Reading a nanobody interface on a LAGLIDADG homing endonuclease

The surface this nanobody covers is a pair of strands, the loop between them and part of a nearby helix, rich in arginine and lysine with nonpolar side chains in between. It belongs to a LAGLIDADG homing endonuclease from Auanema sp. JU1783, and the sequence may represent just one domain.

Target sequence: MAAESGKVNQLLKKYGVFIECPYDKVRCVLTGHELKPTVSALEEYIKSPKFQSAYDVHQILMENPDVFEELNKNLLGCKYTRRVLSRDRQTLLNHLNGKLFLRKKAKG

Starting nanobody: EVQLVESGGGQVETGGSLRLSCQASGSPISELLMAWFRQRPGKEREFVATISPFDDYTTYGSSVKGRFTISRDNAKSTVYLQMNSLKPEDTAVYYCYAWADGLRSWGQGTQVTVSS

In silico complex, binder last:
Amino acid sequence: MAAESGKVNQLLKKYGVFIECPYDKVRCVLTGHELKPTVSALEEYIKSPKFQSAYDVHQILMENPDVFEELNKNLLGCKYTRRVLSRDRQTLLNHLNGKLFLRKKAKG
Amino acid sequence: EVQLVESGGGQVETGGSLRLSCQASGSPISELLMAWFRQRPGKEREFVATISPFDDYTTYGSSVKGRFTISRDNAKSTVYLQMNSLKPEDTAVYYCYAWADGLRSWGQGTQVTVSS
């Protein structure tokens, strides 16, 4: 109990994308998925492709504040280039290293 | 502030073509993302096509790619959607959309009906 509760708290803090919700559950704010916060349930969920894809994008958005705006649940708009991009790690990284983005961001 | 008015909707047979127009006023579209969305009966509004302002980068929804073409004419403040090879599932209200940082605007929509 104490060792599992401590490891649960470590996992929740490490990712920082879970909030408490009713019935002793947590909700992932990136996906809306709810689960009881046990070590096994959290580790299984965190390994899932759905979470990993959402978390990769989340990290890119956190590392690049004020660049993207959410246009709908699957599309991001870049404020500098005004392109629409899929919520996809490789698409976003390619865009952030692209000549148009770098030129527009340098101008302000 | 930009106001958007769609036109060109109507009824057409399967396999036919239509060209939608979206006239913008109030602001130039030369620096705006322009887009088309649609709402099919019983469905949520969904993405159809976008065209970016600075390099005309286009993106299409998977169900329309290869059949629809978005284009813009900045001098006329107009965006177009050429719809070819139309299918009954393309029946929807089509909406023009404009976006930039701090600006979001929708048109009123135009009905497209594709008969069997």

Every structure and every effect of a mutation here is inferred from computer predictions, not measured. Residues are numbered sequentially along each chain, not by an antibody scheme. Each mutation is made in the nanobody and compared with the baseline, the best design so far.

In CDR1, Leu33 rests against the target's Arg82 and Val84. Does p.Leu33Tyr hurt or help predicted binding? It hurts badly. No reliable complex emerges, perhaps because the aromatic ring is too large for this space.

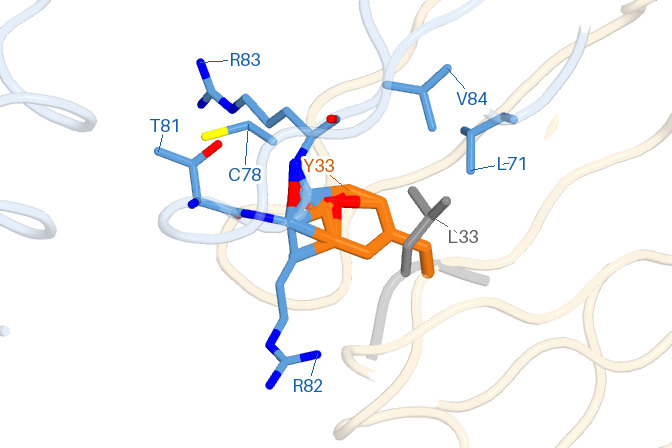
p.Leu33Tyr near target Arg82 and Val84, with the old side chain gray, the new one orange and target residues blue. These views use one predicted model apiece and draw its polar contacts as dashes; the discussion ignores those that don't recur across predictions.

Tyr57 in CDR2 lies against target Arg83. How should p.Tyr57Phe rank against the baseline in predicted binding? About level. Phenylalanine keeps the contact, suggesting that the hydroxyl adds little. The baseline keeps tyrosine.

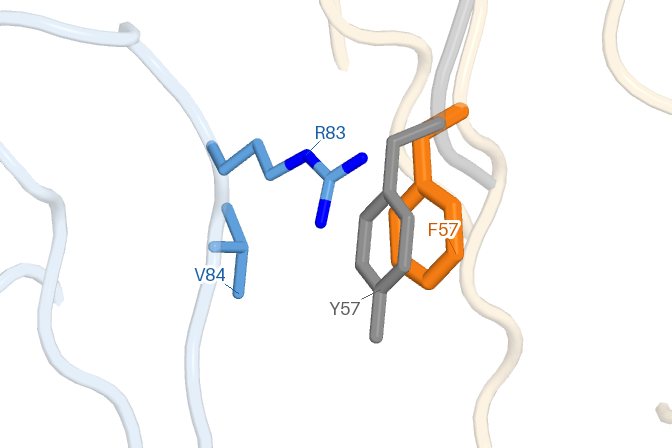
p.Tyr57Phe with target Arg83 and Val84.

Ser52, also in CDR2, touches target Arg83. Is p.Ser52Thr a predicted gain, a loss or neutral? A large loss. The nanobody can no longer be placed with confidence, so even one extra methyl group may crowd this site.

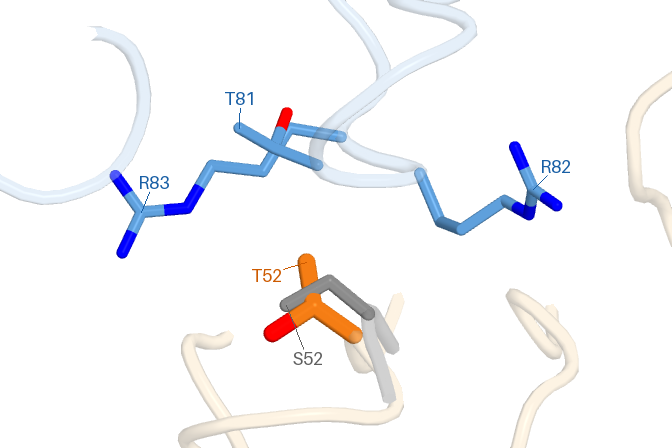
p.Ser52Thr beside target Thr81, Arg82 and Arg83.

Its neighbor Pro53 packs against target Arg82. Would the nanobody be expected to bind better or worse after p.Pro53Gln? Much worse, with no convincing pose. Proline's rigid ring may hold CDR2 in a shape that flexible glutamine cannot maintain.

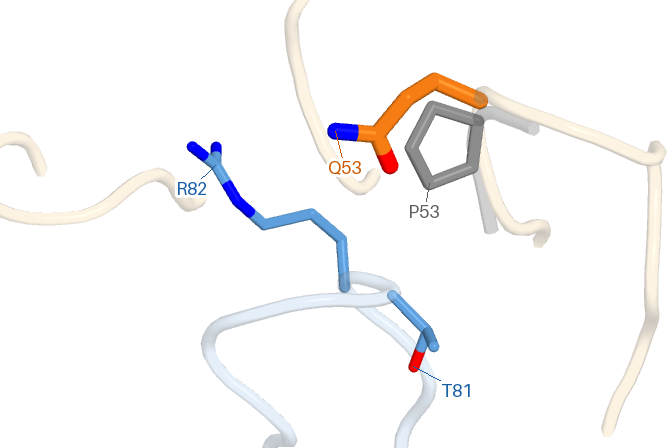
p.Pro53Gln with target Thr81 and Arg82.

Asp55 in CDR2 forms a salt bridge with target Arg83 and touches target Leu100. Does p.Asp55Thr help or hurt modelled binding? It hurts greatly. The docking becomes uncertain, plausibly because neutral threonine cannot replace the charge pair.

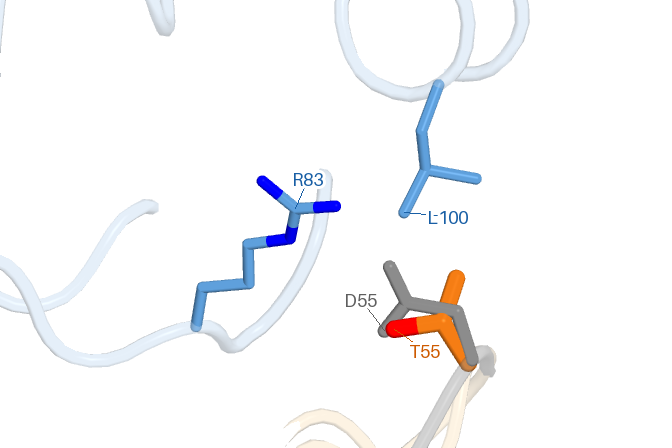
p.Asp55Thr overlaid on the baseline pose, near target Arg83 and Leu100.

Where should p.Asp55Asn, at the same salt bridge, rank in predicted binding? Below the baseline. Asparagine only grazes target Arg83, although the nanobody's Leu33 now reaches that arginine and its Glu44 pairs with target Lys73. Since asparagine resembles aspartate in shape, the missing charge is the likely cause.

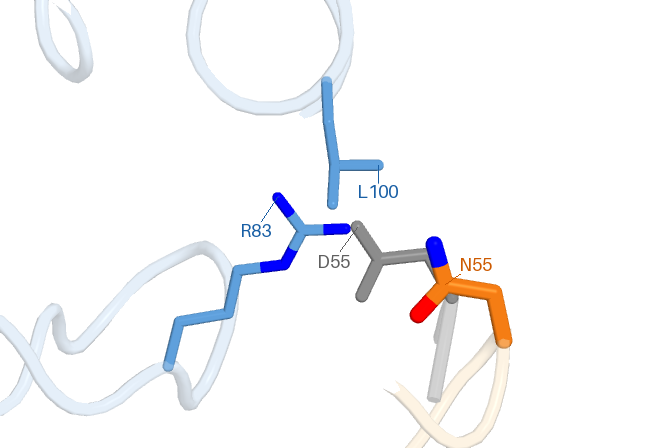
p.Asp55Asn with target Arg83 and Leu100.

Back at Leu33, against target Arg82 and Val84, is p.Leu33Glu a gain, a loss or neutral in the prediction? A severe loss, leaving no dependable pose. Despite the nearby arginine, a long, charged side chain probably fits poorly beside the valine.

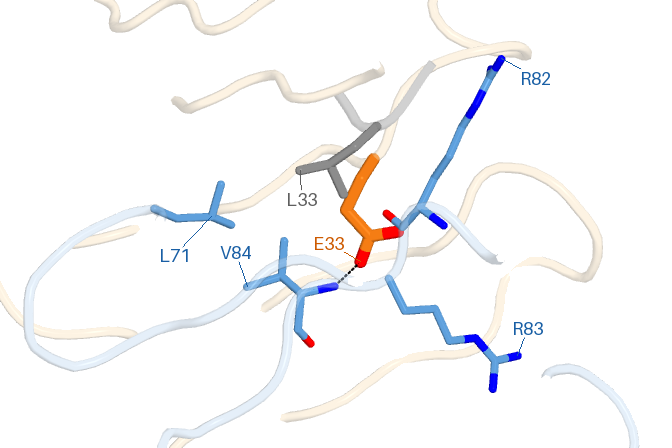
p.Leu33Glu among target Leu71, Arg82, Arg83 and Val84.

With the same leucine contacts at stake, is binding predicted to be better or worse after p.Leu33Ala? Better. Alanine touches target Arg82 and gives up Val84. Together with the tyrosine and glutamate results, this suggests that less bulk lets the surfaces settle together. This design becomes the baseline, and Ala33 is carried forward.

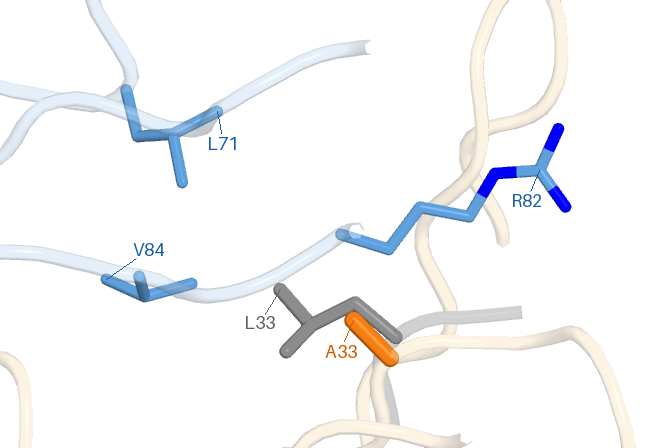
p.Leu33Ala with target Leu71, Arg82 and Val84.

Trp99 in CDR3 now spreads across target Glu69, Leu71, Gly77 and Arg82. Does p.Trp99Tyr hurt or help computed binding? It hurts. Tyrosine hydrogen-bonds to Glu69 and touches Leu71, but loses the other two. The nanobody's Asp101 gains a salt bridge to target Arg82, while its Glu31 loses a backbone hydrogen bond to that residue. The smaller ring apparently covers too little of the patch.

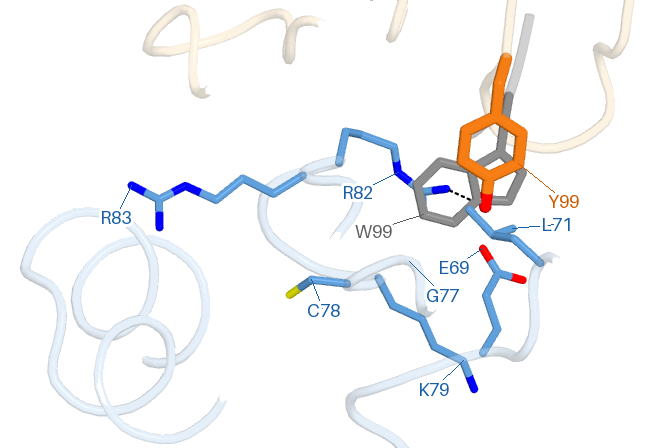
p.Trp99Tyr near target Glu69, Leu71, Gly77 and Arg82.

In this baseline, Tyr57 contacts both Arg83 and Leu85 of the target. How should p.Tyr57Val rank in predicted binding? Lower than the baseline. Valine reaches only Arg83, and the nanobody's Thr59 loses its hydrogen bond to the backbone of target Val84. A ring may be needed to brace this edge of the interface.

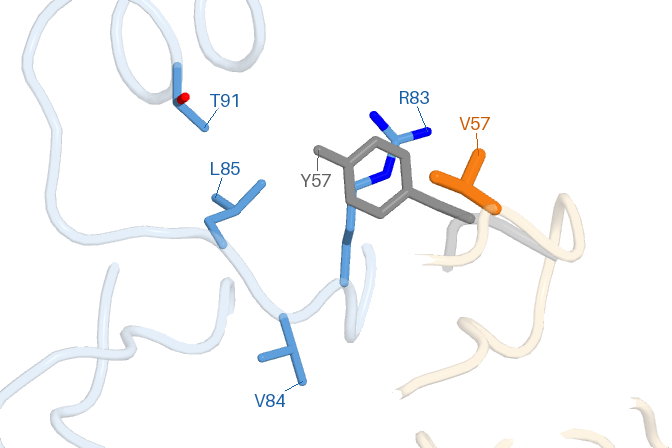
p.Tyr57Val with target Arg83, Val84 and Leu85.

Asp55 still pairs with target Arg83 and touches target Leu100. Does p.Asp55Ser count as a predicted gain, a loss or neutral? A large loss. No trustworthy pose remains, and a small hydroxyl seems a poor substitute for the carboxylate.

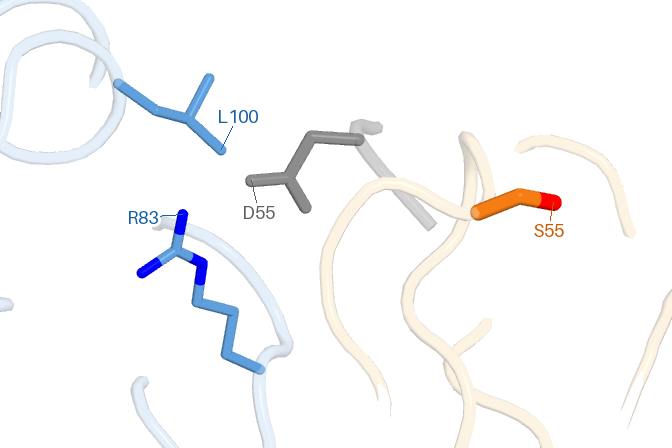
p.Asp55Ser superimposed on the baseline pose, beside target Arg83 and Leu100.

Ser52 still sits against target Arg83. Should p.Ser52Phe make modelled binding better or worse? Far worse, with no well-defined complex. As with threonine, the likely problem is lack of room.

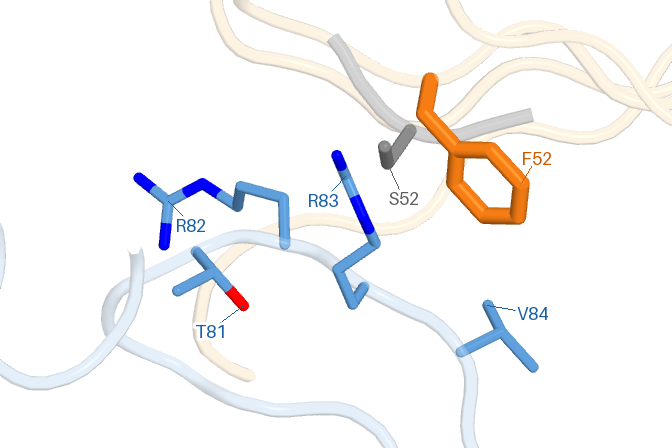
p.Ser52Phe near target Thr81, Arg82, Arg83 and Val84.

Given Trp99's contacts with target Glu69, Leu71, Gly77 and Arg82, does p.Trp99Arg help or hurt predicted binding? It hurts severely, and the placement becomes unreliable. Arginine could in principle pair with Glu69, but it lacks the broad ring and would bring positive charge near Arg82.

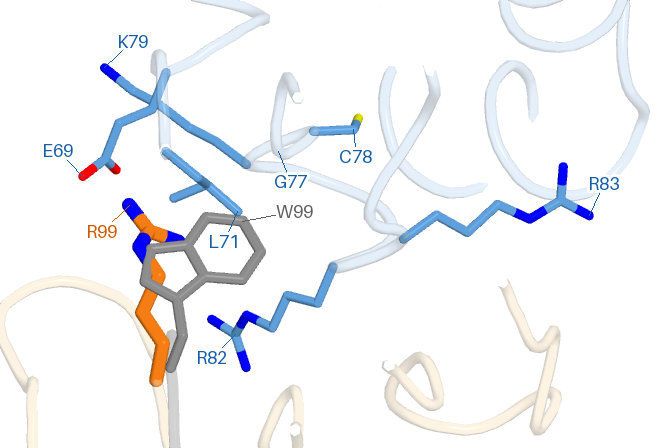
p.Trp99Arg laid onto the baseline pose, near target Glu69, Leu71, Gly77 and Arg82.

Phe54 in CDR2 packs against target Thr81, Leu100 and Lys104. Where should p.Phe54Val rank in computed binding? Far below the baseline. Valine retains only Leu100, which the nanobody's Asp55 stops touching. A new hydrogen bond from nanobody Arg104 to the backbone of target Glu70 does not compensate. Valine is probably too short to span the target's loop and helix.

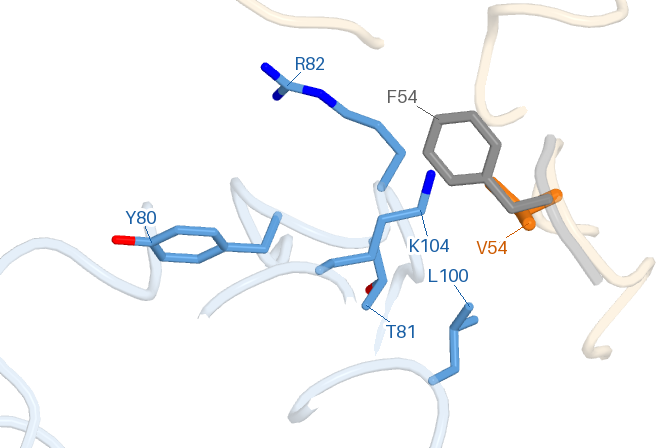
p.Phe54Val with target Thr81, Leu100 and Lys104.

Asp55 has a charged partner in target Arg83 and a nonpolar one in target Leu100. Is p.Asp55Leu a gain, a loss or neutral for predicted binding? A heavy loss, without a credible pose. All four replacements remove the negative charge and fare worse, which points to the salt bridge as the key contact.

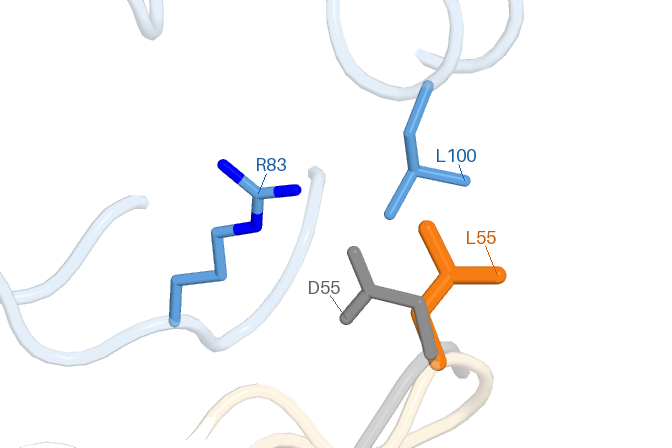
p.Asp55Leu overlaid on the baseline pose, with target Arg83 and Leu100.

Tyr57 lies along target Arg83 and Leu85. Is binding expected to be better or worse after p.Tyr57Glu? Worse. Glutamate only brushes Arg83, and nanobody Thr59 again loses its bond to the backbone of target Val84, though nanobody Arg104 gains packing against target Glu69. Here the arginine seems to suit a ring better than an opposite charge.

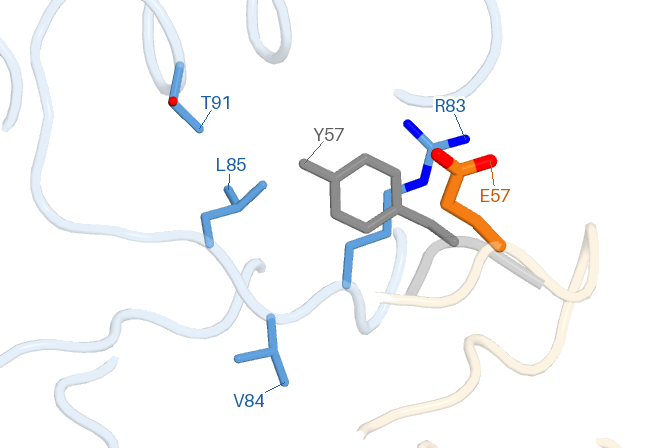
p.Tyr57Glu beside target Arg83, Val84 and Leu85.

Returning to Phe54, against target Thr81, Leu100 and Lys104, does p.Phe54Arg hurt or help modelled binding? It hurts a great deal, and no clear pose is found. The loss of aromatic packing is a likely cause, perhaps compounded by repulsion from that lysine.

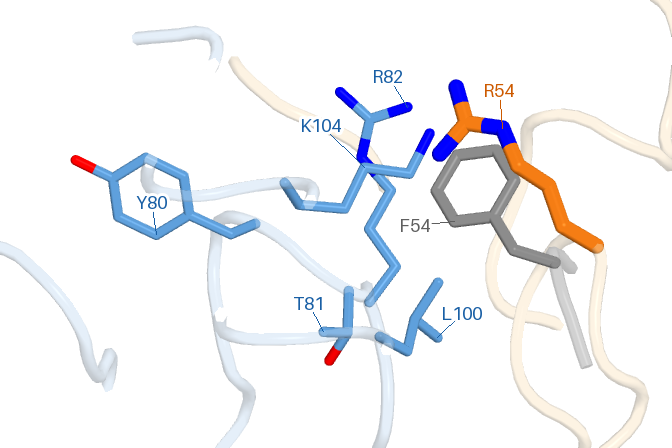
p.Phe54Arg placed on the baseline pose, near target Thr81, Leu100 and Lys104.

Asp101 in CDR3 sits close to target Glu69, which is also negative. How should p.Asp101Pro rank in predicted binding? Above the baseline. Proline packs against target Lys79 and Arg82, and nanobody Arg104 gains a hydrogen bond to the backbone of target Glu70. Relief of repulsion, added packing and a stiffer loop may all contribute. The baseline now carries both Ala33 and Pro101.

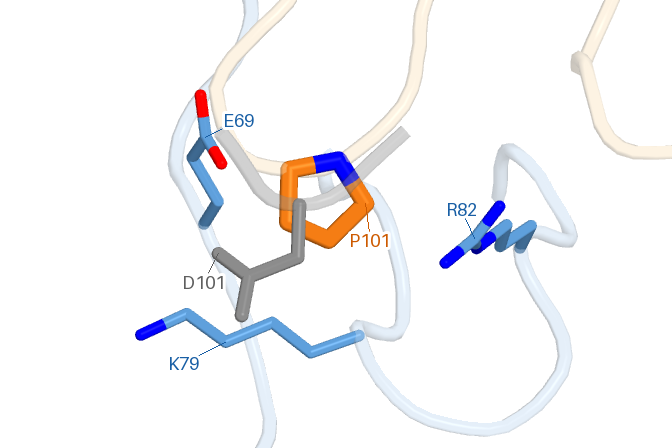
p.Asp101Pro with target Glu69, Lys79 and Arg82.

With Pro101 resting on target Lys79 and Arg82, is p.Pro101Arg a predicted gain, a loss or neutral? A large loss. Arginine only skims target Lys79, Tyr80 and Arg82. The nanobody's Ala33 gains contact with Arg82 while its Phe54 loses it. A flexible, positive side chain probably sits poorly between two positive neighbors, so proline stays.

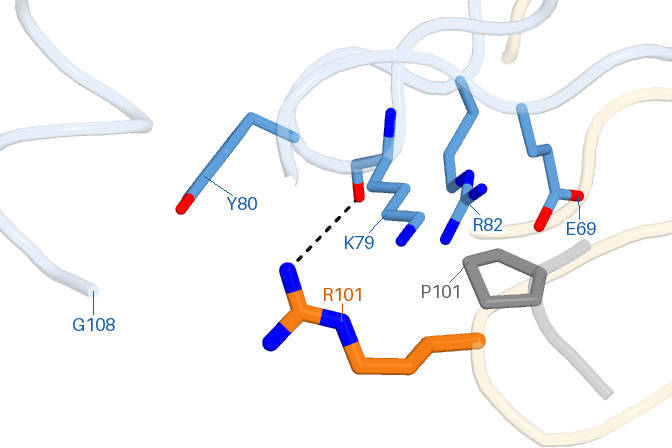
p.Pro101Arg near target Glu69, Lys79, Tyr80 and Arg82.

The best design overall is p.Leu33Ala + p.Asp101Pro. Its predicted binding ranks far above that of the start, although the modelled interface is only moderately certain.

Final nanobody: EVQLVESGGGQVETGGSLRLSCQASGSPISELAMAWFRQRPGKEREFVATISPFDDYTTYGSSVKGRFTISRDNAKSTVYLQMNSLKPEDTAVYYCYAWAPGLRSWGQGTQVTVSS

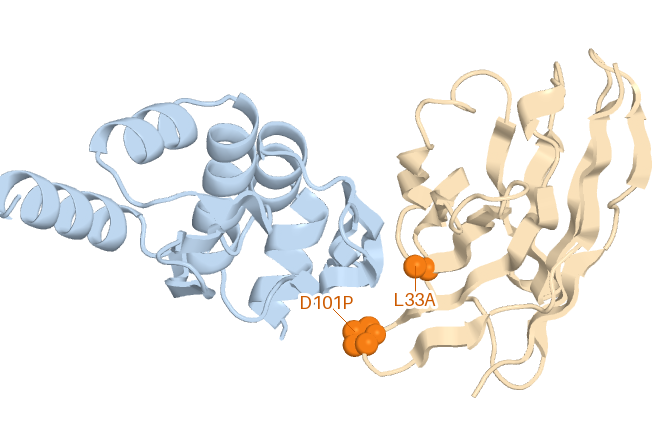
The whole final complex, with the target pale blue, the nanobody pale orange and the changed side chains as orange spheres.

The predictions favor a binder built around the target's Arg82 and Arg83. In CDR2, that means a small serine at 52, proline at 53, a phenylalanine at 54 reaching the target's loop and helix, and an aspartate at 55 to pair with Arg83. Position 57 does best with a ring, either tyrosine or phenylalanine. In CDR1, position 33 favors a small alanine. In CDR3, a broad tryptophan at 99 covers the patch around target Leu71, and proline at 101 fits against target Lys79 and Arg82. The nanobody's Glu31, Thr59 and Arg104 add polar contacts, though none is tested by mutation.

The changes to avoid, by these predictions, are extra bulk at 33 or 52, glutamine at 53, loss of the charge at 55, smaller or nonaromatic side chains at 54 and 99, and loss of the ring at 57. Charge alone is a poor guide on this basic surface: arginine fares badly at 54, 99 and 101, yet glutamate also loses ground at 33 and 57.